Shaping a nanobody against MimD

The site on MimD, the effector subunit of an Arthrobacter propane 2-monooxygenase, posed a mixed chemical problem. It combined strand backbone, which can accept and donate hydrogen bonds, with greasy and charged side chains on neighbouring helices and loops. A binder had to cover the greasy parts without stranding the polar ones.

The target sequence was: MNEMVFGSGAGSSNMCGVTLMNNQNGYVVAEVMGRKPGVKLVEFPSMIRVDSTETLTFDFAEIGEELGQDFDQTDFEEIMSTHYGRMVHFDDRTMLFANPEEAAEYIGFDLMPVQP

The starting nanobody was: QVQLVESGGGLVQTGGSLRLSCAASGRTSSLYEMGWFRQAPGKEREFVSSIRWSSGSTFYANSVKGRFTISRDNAKNTVYLQMNSLKAEDTAVYYCAAILVDTVGPGDLRPNTYWGQGTQVTVSS

Here is the predicted structure of the unmutated complex.
């Protein structure tokens, strides 16, 4: 269903996104995410918006490889100022969902490493 | 924050039954899912069964469907695993596991997984 008929209400419930600082780390994260299907980038004078109609996965190993250094949850939190959608923090990635019900599919035991 | 205590393991003959229990204590208000894994000697730990805490929805590994039944007592924060028609290949250390989902900000969740110490189940012929 497209936006024109049910635009503002339906559009806001069907998207997720983060606002990143426009520093070096923020640009690298935006570059990594922008290569992914369905990800929209919008650059503003003081920030970068990363939006999707489905799911965003900020894979820390992938980002760290692009940066040439380790990248973890603390580093991500330092550059993310705001977000919309359901955000779930894992050890190795942060995921953001346009549909909060879909987050449950990633939290259950069948989606986690089996380690003590 | 959360401690899981298993009980009910032991030695049983093929075709027999056992009932495992696991009680969660501590900060349990964000309890999301509880369940059981098992690890046989020389094998990787594998999923057995789980139950979503709020909905009561149950999940089972194919190898145990029809023989094992998971249930819960919400008031006691306790999950049970009724194991029937036991086979030699069910021999393993059974681990209770729990996922708690903490709210760390508006729309921000952090799932954490907790494990029990394990209880031995041995099925002999």
């Amino acid at each position: 269903m497209n936006e024109m008929v049910f635009g503002s209400g339906a559009g806001s419930s069907n998207m997720c996104g983060v606002t990143l600082m426009n520093n070096q780390n923020g640009y690298v994260v935006a570059e990594v995410m922008g290569r992914k299907p369905g990800v929209k980038l919008v650059e503003f004078p003081s920030m970068i918006r990363v939006d999707s109609t489905e799911t965003l996965t900020f894979d820390f190993a992938e980002i760290g490889e692009e940066l040439g250094q380790d990248f973890d949850q603390t580093d991500f939190e330092e550059i993310m100022s705001t977000h919309y959608g359901r955000m779930v923090h894992f050890d190795d990635r942060t995921m953001l969902f346009a549909n909060p019900e879909e987050a449950a599919e990633y939290i259950g035991f069948d989606l986690m490493p089996v380690q003590p | 924050q959360v401690q899981l205590v298993e009980s009910g393991g032991g030695l049983v003959q093929t075709g027999g039954s056992l009932r495992l229990s696991c009680a969660a204590s501590g900060r349990t208000s964000s309890l999301y899912e509880m369940g059981w894994f098992r690890q046989a000697p020389g094998k990787e730990r594998e999923f057995v069964s789980s139950i979503r805490w709020s909905s009561g929805s149950t999940f089972y590994a194919n190898s145990v469907k029809g023989r094992f039944t998971i249930s819960r007592d919400n008031a006691k924060n306790t999950v049970y695993l009724q194991m029937n028609s036991l086979k030699a290949e069910d021999t393993a250390v059974y681990y209770c596991a729990a996922i708690l989902v903490d709210t760390v900000g508006p729309g921000d969740l952090r799932p954490n997984t907790y494990w029990g110490q394990g209880t031995q189940v041995t099925v002999s012929s």

Residues were numbered sequentially along each chain, not by an antibody scheme. Every structure and binding outcome here was predicted by computation, not measured. A script chose the mutations, and each candidate was built on and compared with the template, the best design so far.

1. Upon R52L and A97M, the complex was predicted to form far less readily, and the template stayed. The binder's Arg52, in CDR2, had only grazed the target, while its Ala97, in CDR3, lay against target Phe109. No reliable pose emerged. Methionine may have crowded that ring, but neither mutation was tested alone.

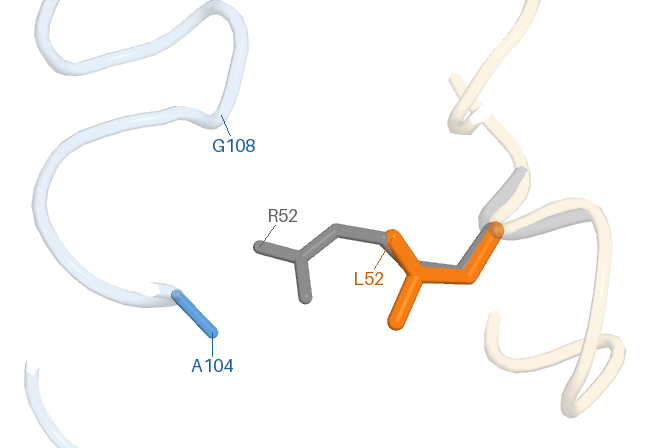
R52L, laid onto the earlier pose near target Ala104 and Gly108, with the old side chain gray, the new one orange and target residues blue. Throughout, dashed lines are the polar contacts of just the one model drawn; a bond that most other predictions lack is treated as absent in the text.

2. For G107A with P111V, both in CDR3, the prediction was an improvement, and this candidate became the template. The binder's residue 107 traded a backbone hydrogen bond with target Met87 for one with Arg86. Its Val111 kept proline's contacts with target Phe90 and Ile107 and added a backbone bond with His89. Valine has the amide hydrogen that proline lacks, a plausible advantage beside a strand, though the credit could not be divided.

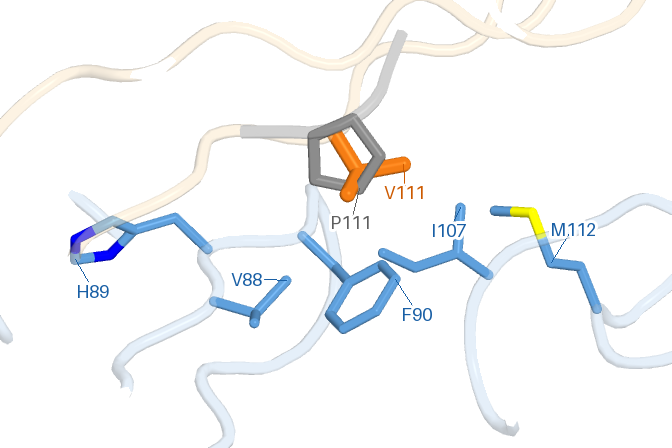
P111V beside target Val88, His89, Phe90 and Ile107.

3. In the modelled complex, I99L in CDR3 was roughly affinity-neutral and was not kept. Leucine rested on target Gly108 and Phe109 just as isoleucine had, suggesting that either shape served at this size.

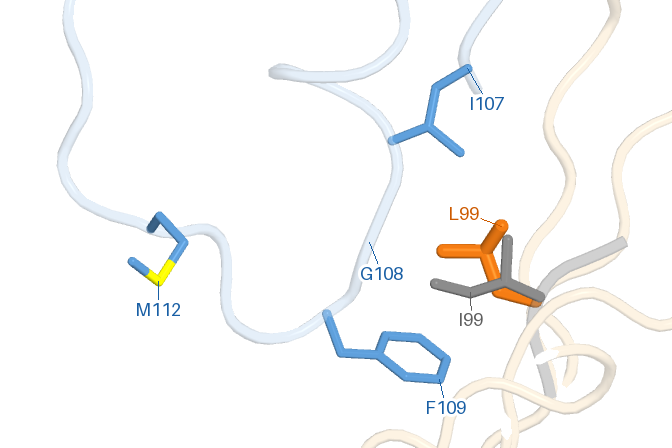
I99L beside target Gly108 and Phe109.

4. Following A107G and D108G, the binder was predicted to bind about as strongly as before, so the template stood. Its Gly107 added a backbone bond with target Met87, while removing its Asp108 side chain cost a hydrogen bond to target His83. Gain and loss may have cancelled.

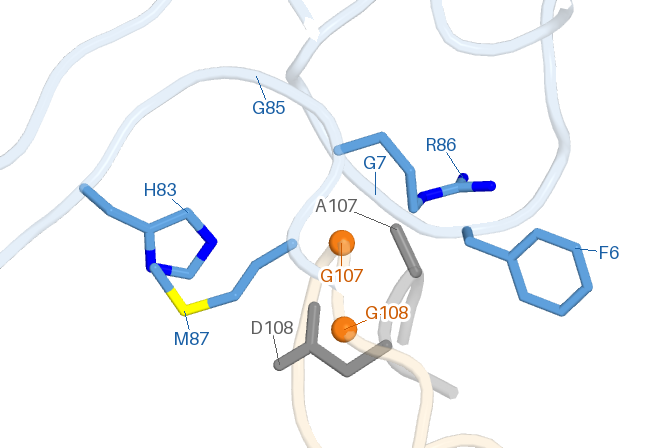
A107G and D108G near target His83, Arg86 and Met87.

5. Bearing I99A, the binder was expected to bind far less strongly, and the mutation was dropped. Alanine still touched target Phe109 but no longer reached Gly108. A lone methyl group probably left this nonpolar space underfilled.

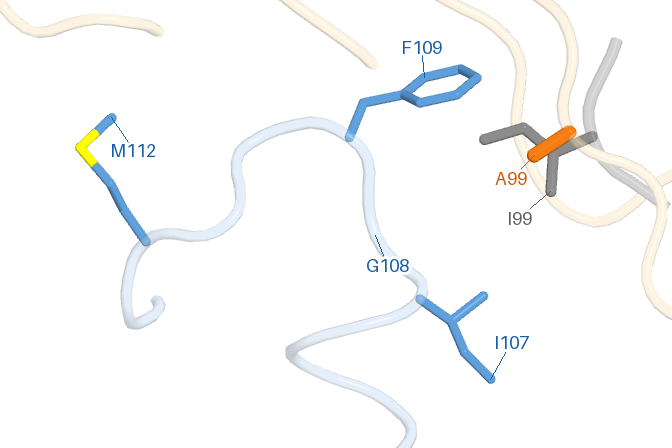
I99A beside target Gly108 and Phe109.

6. Upon L109P and V111S in CDR3, the modelled complex formed much less readily, and both were discarded. The binder's Leu109 had made backbone bonds with target Met87 and His89, and its Val111 with His89. The candidate had no dependable pose. Proline cannot donate a backbone hydrogen bond and serine offers little greasy surface, so either could have been responsible.

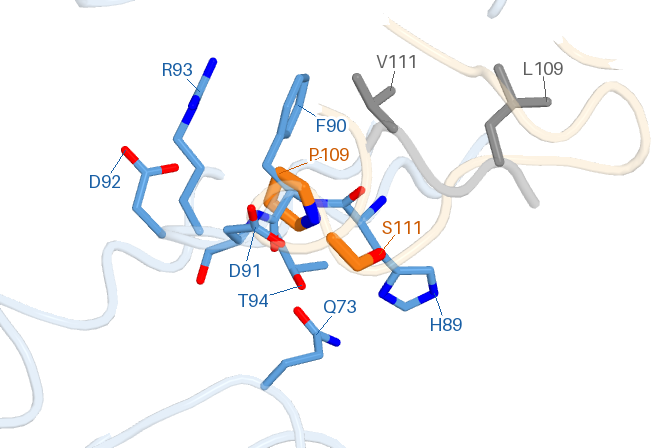
L109P and V111S, laid onto the earlier pose near target His89, Phe90 and Asp91.

7. P106I, in CDR3, amounted to a neutral change in the prediction and was left behind. Neither side chain held a steady target contact, and a new one between binder Phe59 and target Asp110 brought no evident benefit.

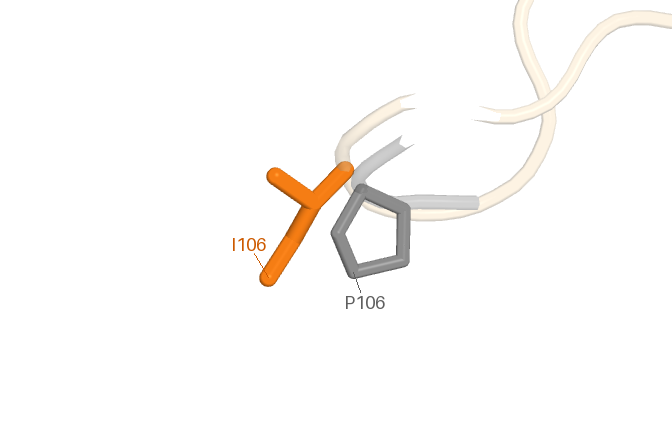
P106I, with no target residue close enough to be drawn.

8. For the binder in complex, Y32I with I99V was predicted to reduce affinity sharply, leaving the template in place. The binder's Ile32, in CDR1, still met target Ile107, and its Val99 still met Gly108 and Phe109, though its framework Phe47 lost that ring. Two smaller side chains may have fitted more loosely, but the contacts did not clearly explain so large a drop.

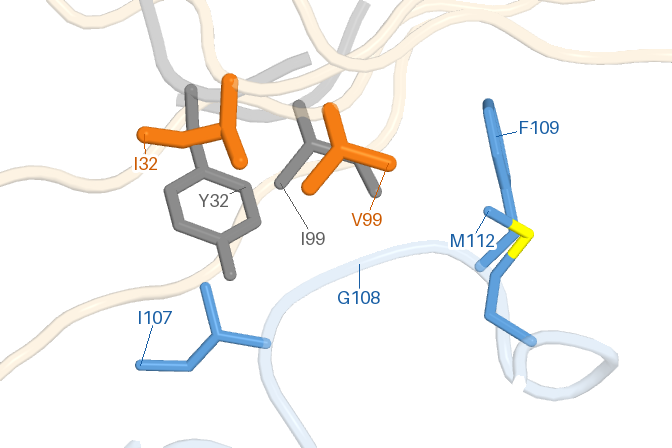
Y32I and I99V near target Ile107, Gly108 and Phe109.

9. Following Y32R and A97V, predicted binding was much weaker, and neither was retained. The binder's Arg32 merely brushed target Ile107, where tyrosine had packed, and its Val97 lost alanine's contact with target Phe109. A charged group seemed ill suited to this greasy patch, although the two effects were not separated.

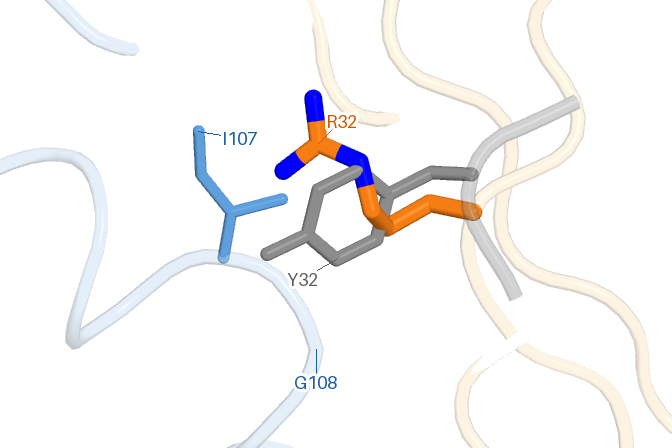
Y32R near target Ile107 and Gly108.

10. Bearing D108Y and R110S in CDR3, the binder was predicted to bind less strongly, so the template remained. Its Tyr108 exchanged the hydrogen bond to target His83 for one to Glu77 and leaned on Met87 and His89. Its Ser110, however, lacked arginine's salt bridge with target Asp91 and scarcely reached His89. Those losses, and that of binder Ala107's bond to target Arg86, may have outweighed the gains.

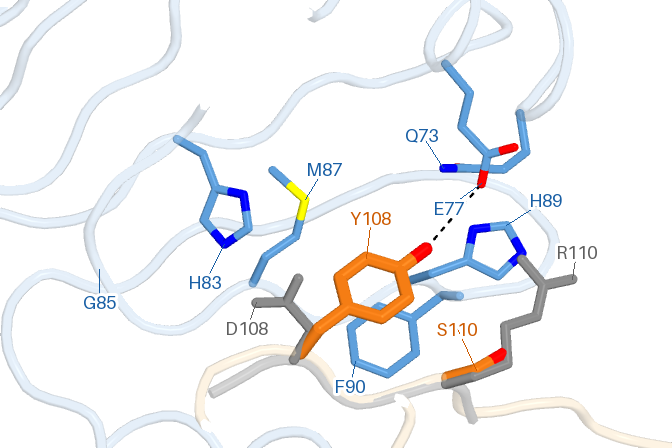
D108Y and R110S near target Glu77, His83, Met87 and His89.

11. Upon D108T, the complex was computed to form more readily, giving a new template. Threonine preserved the hydrogen bond to target His83 and added packing against Met87 and His89. Its hydroxyl and methyl groups apparently suited a spot that was part polar and part greasy.

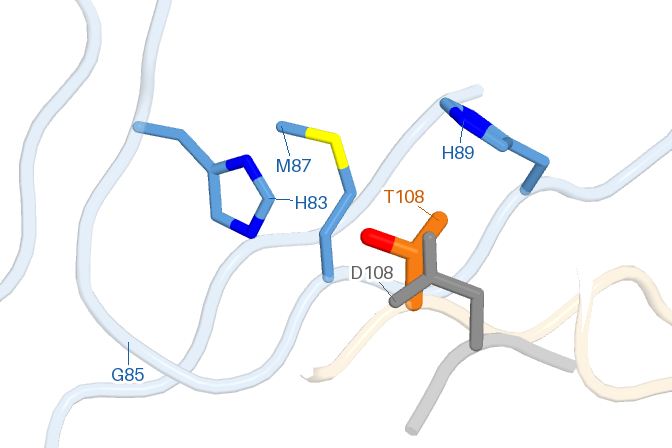
D108T beside target His83, Met87 and His89.

12. The predicted result of L109G was a setback, and leucine stayed. Glycine kept both backbone bonds, to target Met87 and His89, but gave up packing on Met4, Phe6, Arg86 and Val88. The side chain therefore seemed to matter beyond the strand pairing.

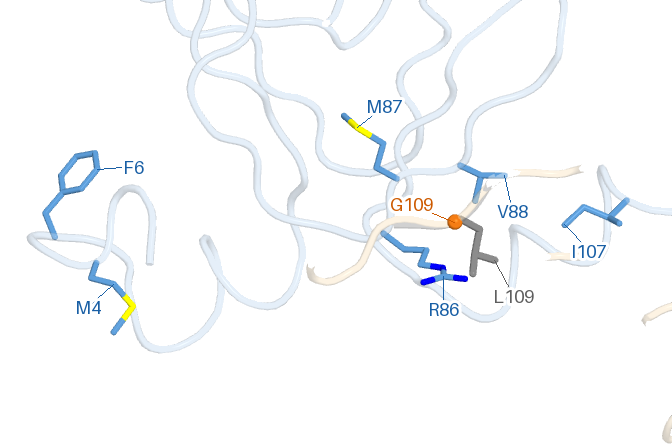
L109G near target Met4, Phe6, Arg86 and Val88.

13. Together, F59R in CDR2 and T113K in CDR3 were affinity-enhancing in the model, and both entered the template. The binder's residue 59 went from grazing target Asp110 to grazing Phe109, and its Lys113 lost threonine's faint contacts. Binder Ile99 newly reached target Ile107, but the mutated residues' own contacts did not explain the gain.

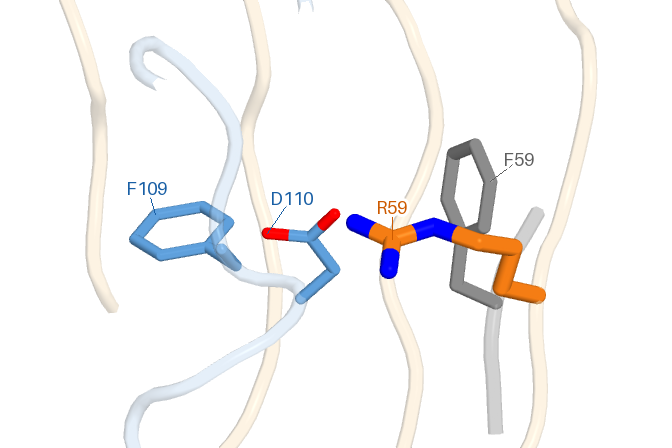
F59R near target Phe109 and Asp110.

14. Following A107V, the binder was expected to bind more weakly, and alanine was retained. Valine kept the backbone bond with target Met87, added one to Arg86 and pressed on His83, but binder Pro106 lost its backbone bond to His83. The branched side chain may have nudged the loop out of position.

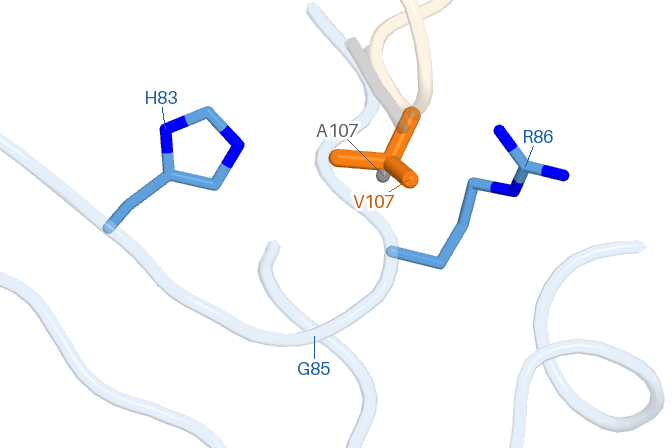
A107V beside target His83, Gly85 and Arg86.

15. Bearing I99W and A107V, the binder was predicted to bind far less strongly, and the template was unchanged. Its Val107 still bonded to target Met87, but its Trp99 held none of isoleucine's contacts with target Ile107, Gly108 and Phe109. The pose shifted, and binder Glu33 and Phe37 also lost Phe109. Since A107V alone had cost less, tryptophan's bulk probably added to the damage.

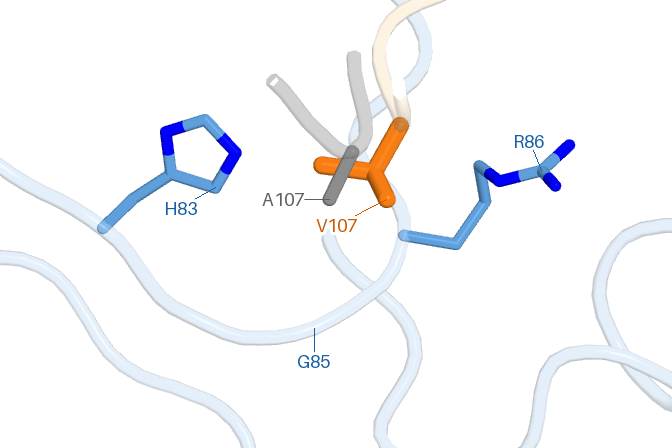
A107V near target His83, Gly85 and Arg86.

16. Upon R52Y and V111F, the complex was predicted to form far less readily, and both were set aside. The binder's Tyr52 lost arginine's faint touch on target Gly108, while its Phe111 kept valine's partners. Elsewhere, binder Ile99 lost target Ile107, and binder Pro106 its bond to target His83. Either ring might have disturbed the fit.

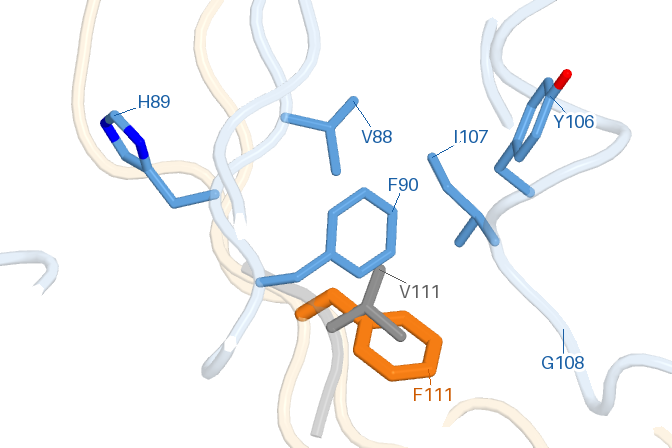
V111F beside target His89, Phe90 and Ile107.

17. I99A, now on the newer template, was a predicted setback and was not adopted. Alanine kept only target Phe109, losing Ile107 and Gly108. New contacts, including a salt bridge from binder Arg59 to target Asp110, may explain why the penalty was milder than before.

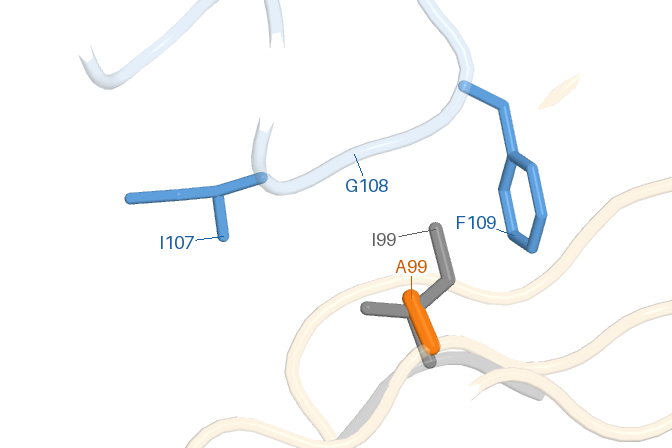
I99A near target Ile107, Gly108 and Phe109.

The best design was candidate 13, which carried F59R, G107A, D108T, P111V and T113K. It was predicted to bind far better than the starting nanobody, with a confidently modelled interface.

Its sequence was: QVQLVESGGGLVQTGGSLRLSCAASGRTSSLYEMGWFRQAPGKEREFVSSIRWSSGSTRYANSVKGRFTISRDNAKNTVYLQMNSLKAEDTAVYYCAAILVDTVGPATLRVNKYWGQGTQVTVSS

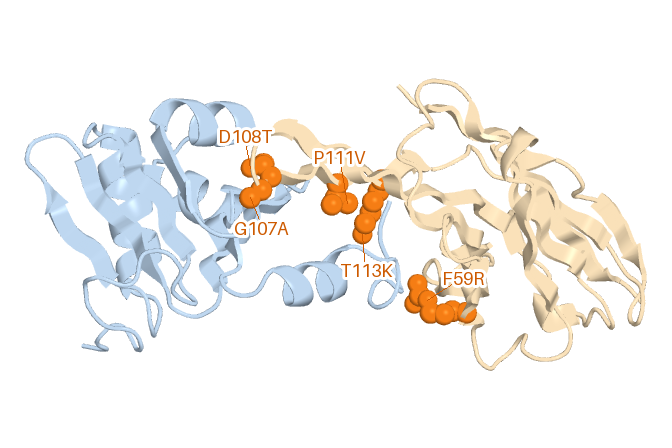
The final complex, with the target pale blue, the binder pale orange and the side chains that differ from the start as orange spheres.

Overall, the predictions favored a binder that held two features of MimD. The first was the strand at target Met87 and His89, paired with the backbone of binder residues 107, 109 and 111. Along it, the binder did best with a small residue at 107, threonine at 108 for target His83 and Met87, leucine at 109 for packing, arginine at 110 facing target Asp91, and valine at 111 against target Phe90 and Ile107.

The second was the patch from target Ile107 to Phe109, enclosed by binder Tyr32, Glu33, Phe37, Ser50, Ala97 and Ile99. Here the predictions favored isoleucine or leucine at binder position 99. They argued against much smaller or larger residues there, valine at binder 107 and glycine at binder 109. On the weaker evidence of paired mutations, they also discouraged replacing the binder's Tyr32, Arg52 or Arg110, enlarging its residues 97 or 111, and placing proline in the paired stretch.